# Tuning a nanobody against ribonuclease P protein

Target, the ribonuclease P protein component: MPPAVSVCASSGISVLRKRSDFLKAARARRQGAGSMMVQARKRDAGEAEGIRVGFTCSKKVGNAVARNRAKRRLREAARLVLPDMGRPGWDYVLIGRPSDTASRPFDGLLDDLRRALRKLHAPKP

Starting nanobody, numbered sequentially rather than by an antibody scheme: QLQLVESGGGLVQAGGSMRLSCAASRNVDYYARGWHRQAPGKQRELVAKISWIRTTYADSVKGRFTISRDNTKNTVYLQMNSLKVEDTAVYYCAAFDVYKEKTYWGQGTQVTVSS

Co-folded model of the target and the binder:
Amino acid sequence: MPPAVSVCASSGISVLRKRSDFLKAARARRQGAGSMMVQARKRDAGEAEGIRVGFTCSKKVGNAVARNRAKRRLREAARLVLPDMGRPGWDYVLIGRPSDTASRPFDGLLDDLRRALRKLHAPKP
Amino acid sequence: QLQLVESGGGLVQAGGSMRLSCAASRNVDYYARGWHRQAPGKQRELVAKISWIRTTYADSVKGRFTISRDNTKNTVYLQMNSLKVEDTAVYYCAAFDVYKEKTYWGQGTQVTVSS
Repeated sequence: MPPAVSVCASSGISVLRKRSDFLKAARARRQGAGSMMVQARKRDAGEAEGIRVGFTCSKKVGNAVARNRAKRRLREAARLVLPDMGRPGWDYVLIGRPSDTASRPFDGLLDDLRRALRKLHAPKP
Repeated sequence: QLQLVESGGGLVQAGGSMRLSCAASRNVDYYARGWHRQAPGKQRELVAKISWIRTTYADSVKGRFTISRDNTKNTVYLQMNSLKVEDTAVYYCAAFDVYKEKTYWGQGTQVTVSS
């Protein structure tokens, strides 16, 4: 089994790989935002360190080439946004949608992720 | 609600070092923290910013200043080394709620660097 490799070279963010971790995130909080759905799960103490992020796509996104392109774009968005807006101790799953994850201007994809995170993490009054 | 209290300012000789602290009155783990400064006759400028794992420094302080945080104490620090007369300013700590896009400020602490 290969060792876990972070989404970026910097410490603190790593990639979800186990199906069981994806299933746990799917049962937790979620927020849609334009080109993606974001699932967010606060981990139990001691389960893992830092931020973890996973990537999937709906089958409706298209064929394997389209899904791989969407995943690649989601990985880059996570690399740019999560260091500022992710929380240590949380798992996130970014899910590509038929709503143009692969074709949306990249700045729009970033804004979608930021909006989802604000809604997921903003304290209520 | 959120109060920020700076400490550690004062008078220091050029070439010396000083450490500023800024304690928040409640948990600010998800806030970006930072230091800004305003010299006489100049606009307030960013000195250093720290989020969860990312730091940013003004070019004029890179290599001399280090920002760090201790989330168990809700405190952010600015270690200032190799101080220059040009570093003389009022230093303000800031906390930015990245989710609500709101900035909170301290009242400021004077740092004076004498030659």

All structures and changes in binding described here are computed predictions, not measurements.

## Design 1: V98P/K100E/E101D

In the nanobody's CDR3, Val98 rests against target Met85, Lys100 touches target Pro123, and Glu101 forms a salt bridge with target Arg118. Mutating all three is expected to reduce affinity, so the starting sequence remains the current lead. The variant has no reliable bound structure, though aspartate may be too short to keep the salt bridge.

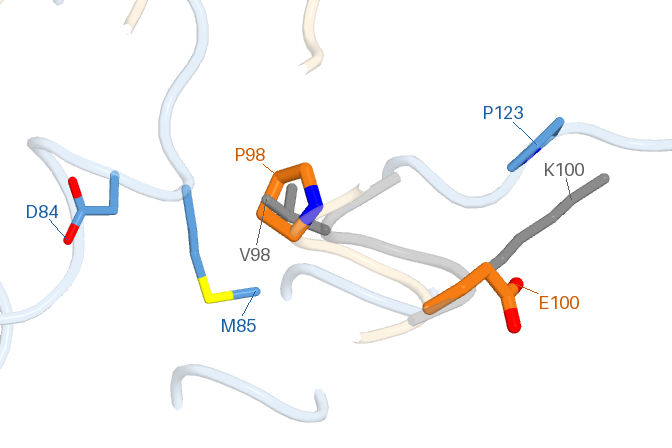
V98P and K100E near target Met85 and Pro123, with old side chains gray, new ones orange and target residues blue. Dashes in these pictures mark polar contacts in a single prediction; a bond that most other predictions lack is treated as absent in the text.

## Design 2: R54Y/V98P/E101D

Two of those mutations return alongside a change at CDR2 Arg54, which pairs with target Asp84, lies against Pro83 and hydrogen-bonds to the Leu80 backbone. Predicted affinity falls sharply. The new contacts are uncertain, but tyrosine has no positive charge to offer Asp84, which plausibly contributes.

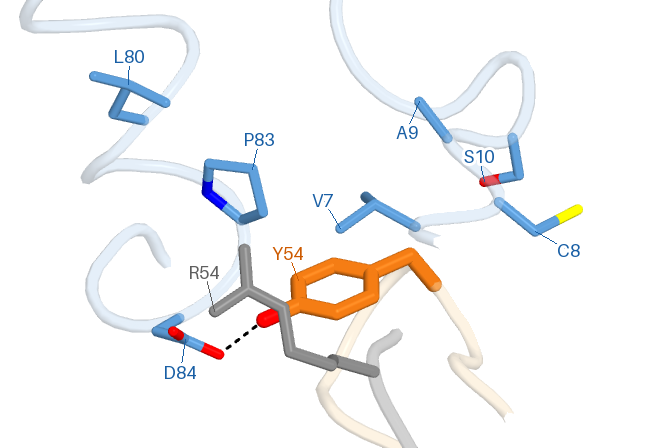
R54Y with target Leu80, Pro83 and Asp84.

## Design 3: Y30W/I53V/R54K

These conservative swaps involve nanobody Tyr30, which touches target Arg87; Ile53, which sits against target Ile13 and Pro83; and Arg54. The result is a poorer predicted binder, with no clear placement on the target. Lysine keeps the charge, so arginine's broad hydrogen-bonding group may matter, although either other mutation could be responsible.

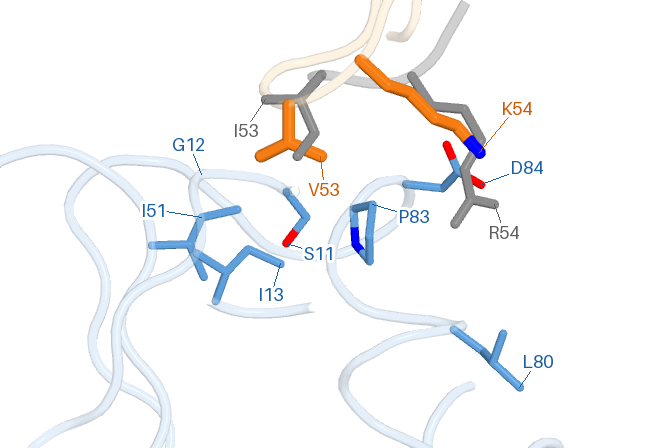
I53V and R54K with target Ile13, Leu80, Pro83 and Asp84.

## Design 4: W52Y/I53L/V98P

Nanobody Trp52 covers target Gly12, Gly50, Ile51 and Pro88, while Ile53 meets target Ile13 and Pro83, and Val98 meets target Met85. The modelled interaction gets stronger, and this becomes the current lead.

Tyr52 retains target Ile51 and Pro88. Leu53 additionally reaches target Ser11 and Gly12 and forms a main-chain hydrogen bond with Pro83. Pro98 only grazes the surface, but its neighbor Tyr99 gains a hydrogen bond to target Arg87. A better-seated CDR2 is a reasonable explanation, though the three contributions cannot be separated.

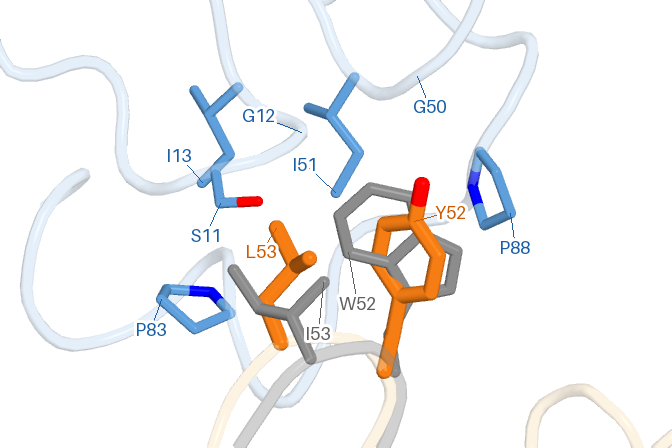
W52Y and I53L with target Gly12, Ile13, Ile51, Pro83 and Pro88.

## Design 5: Y31W/T55I/K100E

Nanobody Tyr31 and Thr55 have no consistent partners, and Lys100 now just brushes target Pro123. Together these mutations are predicted to diminish binding. Trp31 and Ile55 remain unengaged, Glu100 contacts Pro123 and Tyr30 picks up target Pro88, but Tyr99 loses its hydrogen bond to target Arg87. These mixed changes offer no clear explanation.

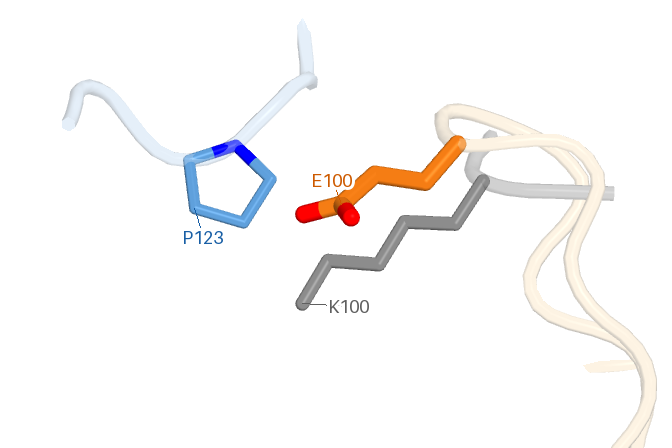
K100E beside target Pro123.

## Design 6: S51Y/Y52H/L53F

Nanobody Ser51 hydrogen-bonds to target Asp84 and the Pro83 backbone. Tyr52 lies against target Ile51 and Pro88, and Leu53 against target Ser11 through Ile13 and Pro83. Replacing all three makes a much poorer predicted binder, without a dependable docking arrangement. One likely problem is fitting a tyrosine ring where serine approaches the target so closely.

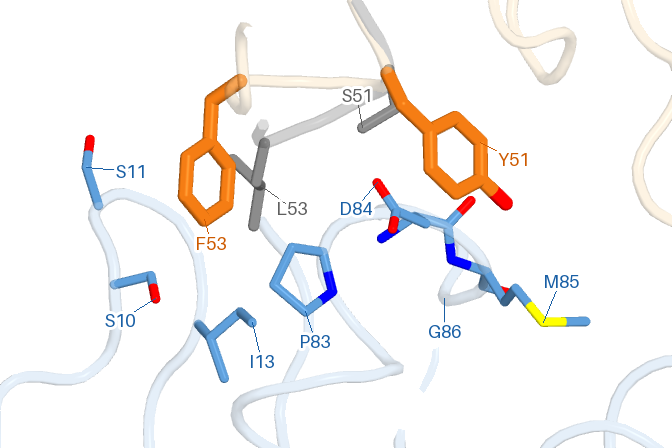
L53F and S51Y, superimposed on the current lead's pose, with target Ile13, Pro83 and Asp84.

## Design 7: R54H/Y99H/E101K

Nanobody Tyr99 nestles among target Met85, Arg87, Arg118 and His121, hydrogen-bonding to Arg87 and the Met85 backbone. Arg54 and Glu101 supply the salt bridges to target Asp84 and Arg118. With these mutations the modelled interaction gets far weaker. No trustworthy complex emerges, but mostly neutral histidine would be a poor partner for Asp84, and Lys101 would be expected to repel Arg118.

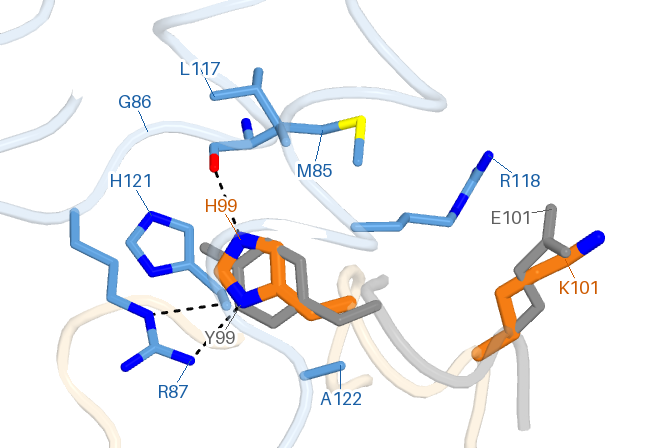
Y99H and E101K with target Met85, Arg87, Arg118 and His121.

## Design 8: S51D/R54N/Y99E

Nanobody Ser51 and Arg54 both engage target Asp84, while Tyr99 spans the surface between target Met85 and His121. This set is expected to reduce affinity greatly. The geometry is unresolved; presumably it is costly to put a carboxylate beside Asp84, remove its positive partner and surrender an aromatic ring.

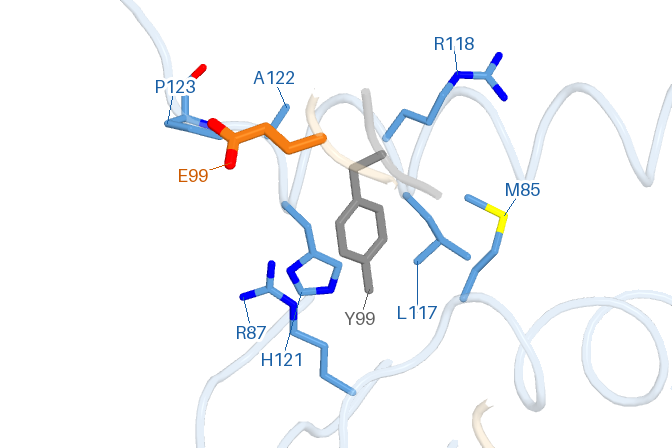
Y99E, overlaid on the current lead's pose, with target Met85, Arg87, Arg118 and His121.

## Design 9: A32P/P98V/E101D

Nanobody Ala32 makes no lasting contact, Pro98 skims target Asp84, Met85 and Arg118, and Glu101 pairs with that arginine. Predicted affinity drops steeply.

Pro32 scarcely reaches Asp84, while Val98 settles against Met85 and makes a backbone hydrogen bond to Arg118. Asp101 still touches Arg118, but the salt bridge is gone. In CDR2, Leu53 loses its main-chain bond to target Pro83, and Arg54 its packing against Asp84. Those losses probably outweigh the gains at position 98.

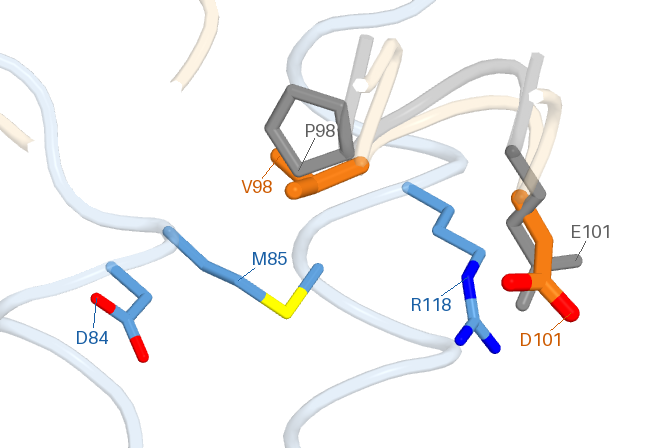
P98V and E101D with target Asp84, Met85 and Arg118.

## Design 10: S51K/R54V/K100M

Nanobody Ser51 and Arg54 hold target Pro83 and Asp84, with Arg54 also bonding to the target backbone at Arg79 and Leu80. Lys100 lightly touches target Pro123. The combination is predicted to diminish binding severely, and its placement is unreliable. Lysine at 51 apparently cannot stand in for the lost arginine, perhaps because it is too long for serine's spot.

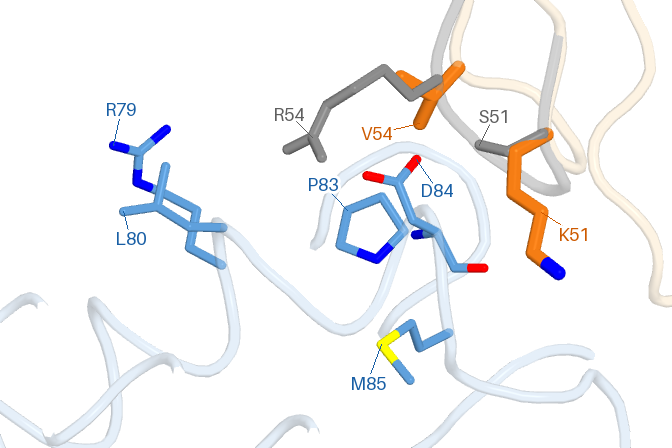
R54V and S51K, placed on the current lead's pose, with target Arg79, Leu80, Pro83 and Asp84.

## Design 11: Y52I/L53N/Y99D

Here the mutations fall on packing residues: Tyr52 against target Ile51 and Pro88, Leu53 against target Ile13 and Pro83, and Tyr99 against target Met85 and its surroundings. The modelled interaction becomes much weaker. No new contacts can be assigned with confidence, but small polar residues at 53 and 99 would likely cover these nonpolar surfaces poorly.

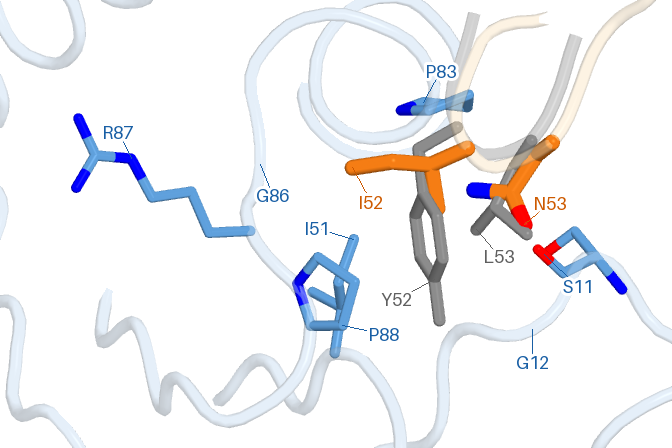
L53N and Y52I with target Gly12, Ile51, Pro83 and Pro88.

## Design 12: Y30N/A32I/R33L

In CDR1, Tyr30 leans on target Arg87, while Ala32 and Arg33 lack regular target contacts. These mutations are expected to enhance affinity, and all three pass into the current lead.

Asn30 still meets Arg87, Ile32 now rests against target Asp84, and Leu33 remains without a partner. Nanobody Tyr99 loses its hydrogen bond to Arg87, so that bond seems dispensable. Isoleucine's extra reach may explain the gain, though the other two mutations could also contribute.

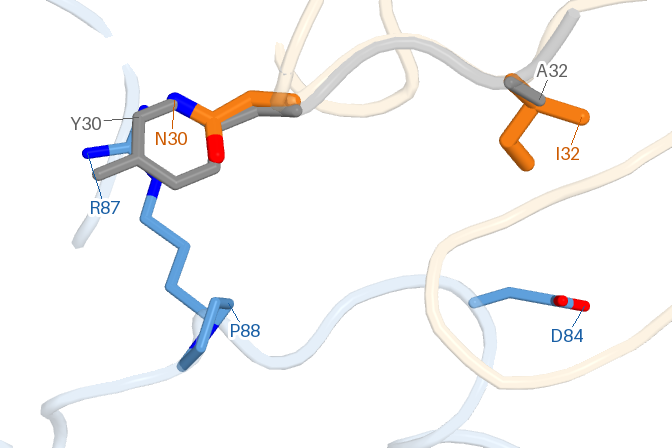
Y30N and A32I with target Asp84, Arg87 and Pro88.

## Design 13: Y52F/P98A/Y99F

Nanobody Tyr52 contacts target Ile51 and Pro88, and Tyr99 hydrogen-bonds to the target's Met85 backbone. Pro98 now lies against Met85, with a backbone hydrogen bond to target Arg118. Removing both hydroxyls and the proline ring gives a far poorer predicted binder. With no convincing complex to inspect, lost polar interactions and a looser CDR3 are both possible causes.

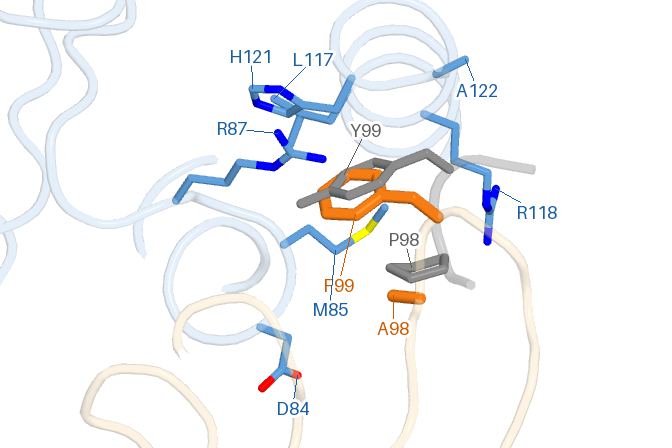
Y99F and P98A with target Met85, Arg87, Arg118 and His121.

## Design 14: N30W/S51H/R54H

Nanobody Asn30 touches target Arg87, and Ser51 and Arg54 converge on target Pro83 and Asp84. Predicted affinity falls a long way when rings replace all three. The binding mode is uncertain, but histidine may be too bulky at 51 and too short and weakly charged at 54.

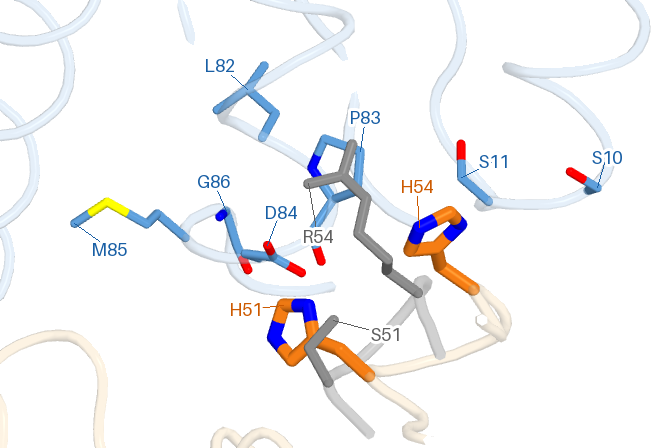
R54H and S51H with target Pro83, Asp84 and Met85.

## Design 15: T55I/D97N/K100T

Nanobody Thr55 and Asp97 have no persistent partners, and Lys100 sits against target Pro123. This trio is predicted to boost binding and is carried into the current lead.

Ile55 forms a main-chain hydrogen bond with Val7 on a target strand. Thr100 keeps the Pro123 contact, Asn97 stays unengaged, and Arg54 gives up its bond to the target's Arg79 backbone. Strand pairing may help, but T55I made no such bond in Design 5, so any benefit seems to depend on the surrounding sequence.

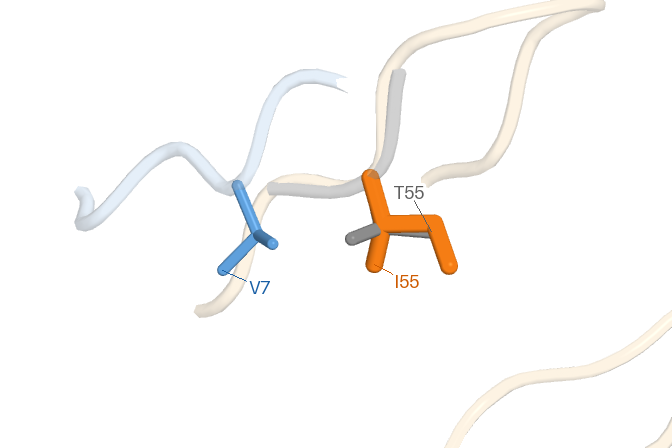
T55I with target Val7, the previous nanobody superimposed on the new pose.

## Design 16: S51R/R54S/E101R

Nanobody Ser51 and Arg54, both partners of target Asp84, trade identities, while Glu101, the partner of target Arg118, reverses charge. The modelled interaction weakens greatly, and the current lead stands. No well-defined complex results. Probably the two CDR2 residues are not interchangeable, and Arg101 would face a like charge.

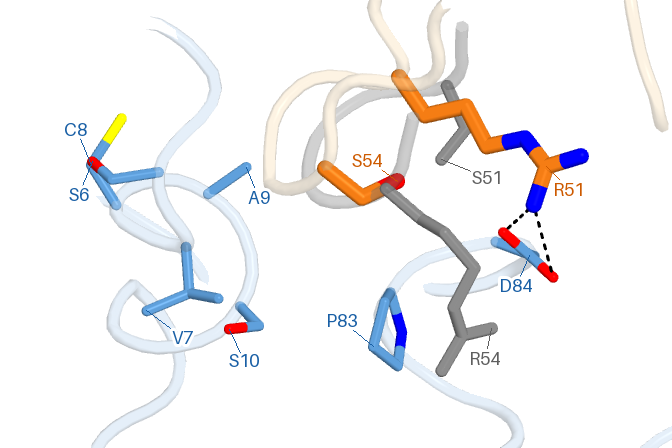
R54S and S51R with target Ser6 through Ser10, Pro83 and Asp84.

## The resulting nanobody

Design 15 is the best overall, a far better predicted binder than the start, with a confidently modelled interface. It carries Y30N/A32I/R33L/W52Y/I53L/T55I/D97N/V98P/K100T.

Final sequence: QLQLVESGGGLVQAGGSMRLSCAASRNVDNYILGWHRQAPGKQRELVAKISYLRITYADSVKGRFTISRDNTKNTVYLQMNSLKVEDTAVYYCAAFNPYTEKTYWGQGTQVTVSS

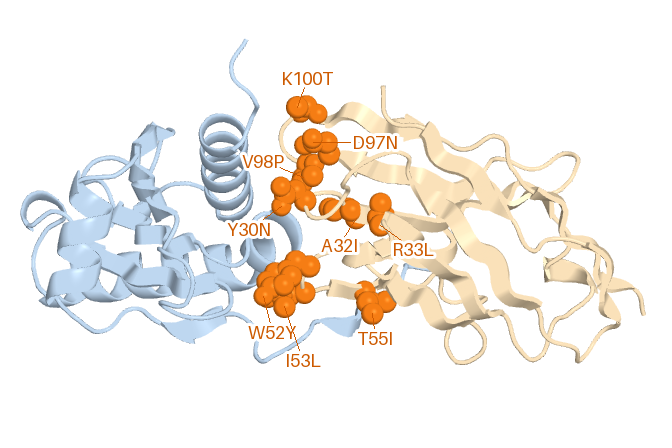
The final complex, with the target pale blue, the nanobody pale orange and side chains that differ from the start as orange spheres.

## What this target wants from a binder

The predictions favor a grip centered on target Pro83, Asp84 and Met85. In CDR2, that means a small hydrogen-bonding serine at 51 and an arginine at 54 that reaches both Asp84 and the target backbone. Tyr52 and Leu53 cover the neighboring nonpolar surface, and Ile32 in CDR1 adds packing against Asp84.

In CDR3, they favor Tyr99, which combines aromatic packing with a bond to the target's Met85 backbone, and Glu101, an acid long enough to pair with target Arg118. Smaller polar residues are accommodated at nanobody positions 30 and 100. The final model also uses main-chain pairing, joining nanobody Leu53, Ile55 and Tyr57 to target Ala9, Val7 and Val5, respectively.

Because mutations always come in threes, each positional preference is an inference. Still, the predictions consistently disfavor designs that enlarge Ser51, replace Arg54 or Tyr99 even conservatively, or shorten Glu101 or reverse its charge. They favor keeping those four nanobody residues while refining the packing and backbone contacts around them.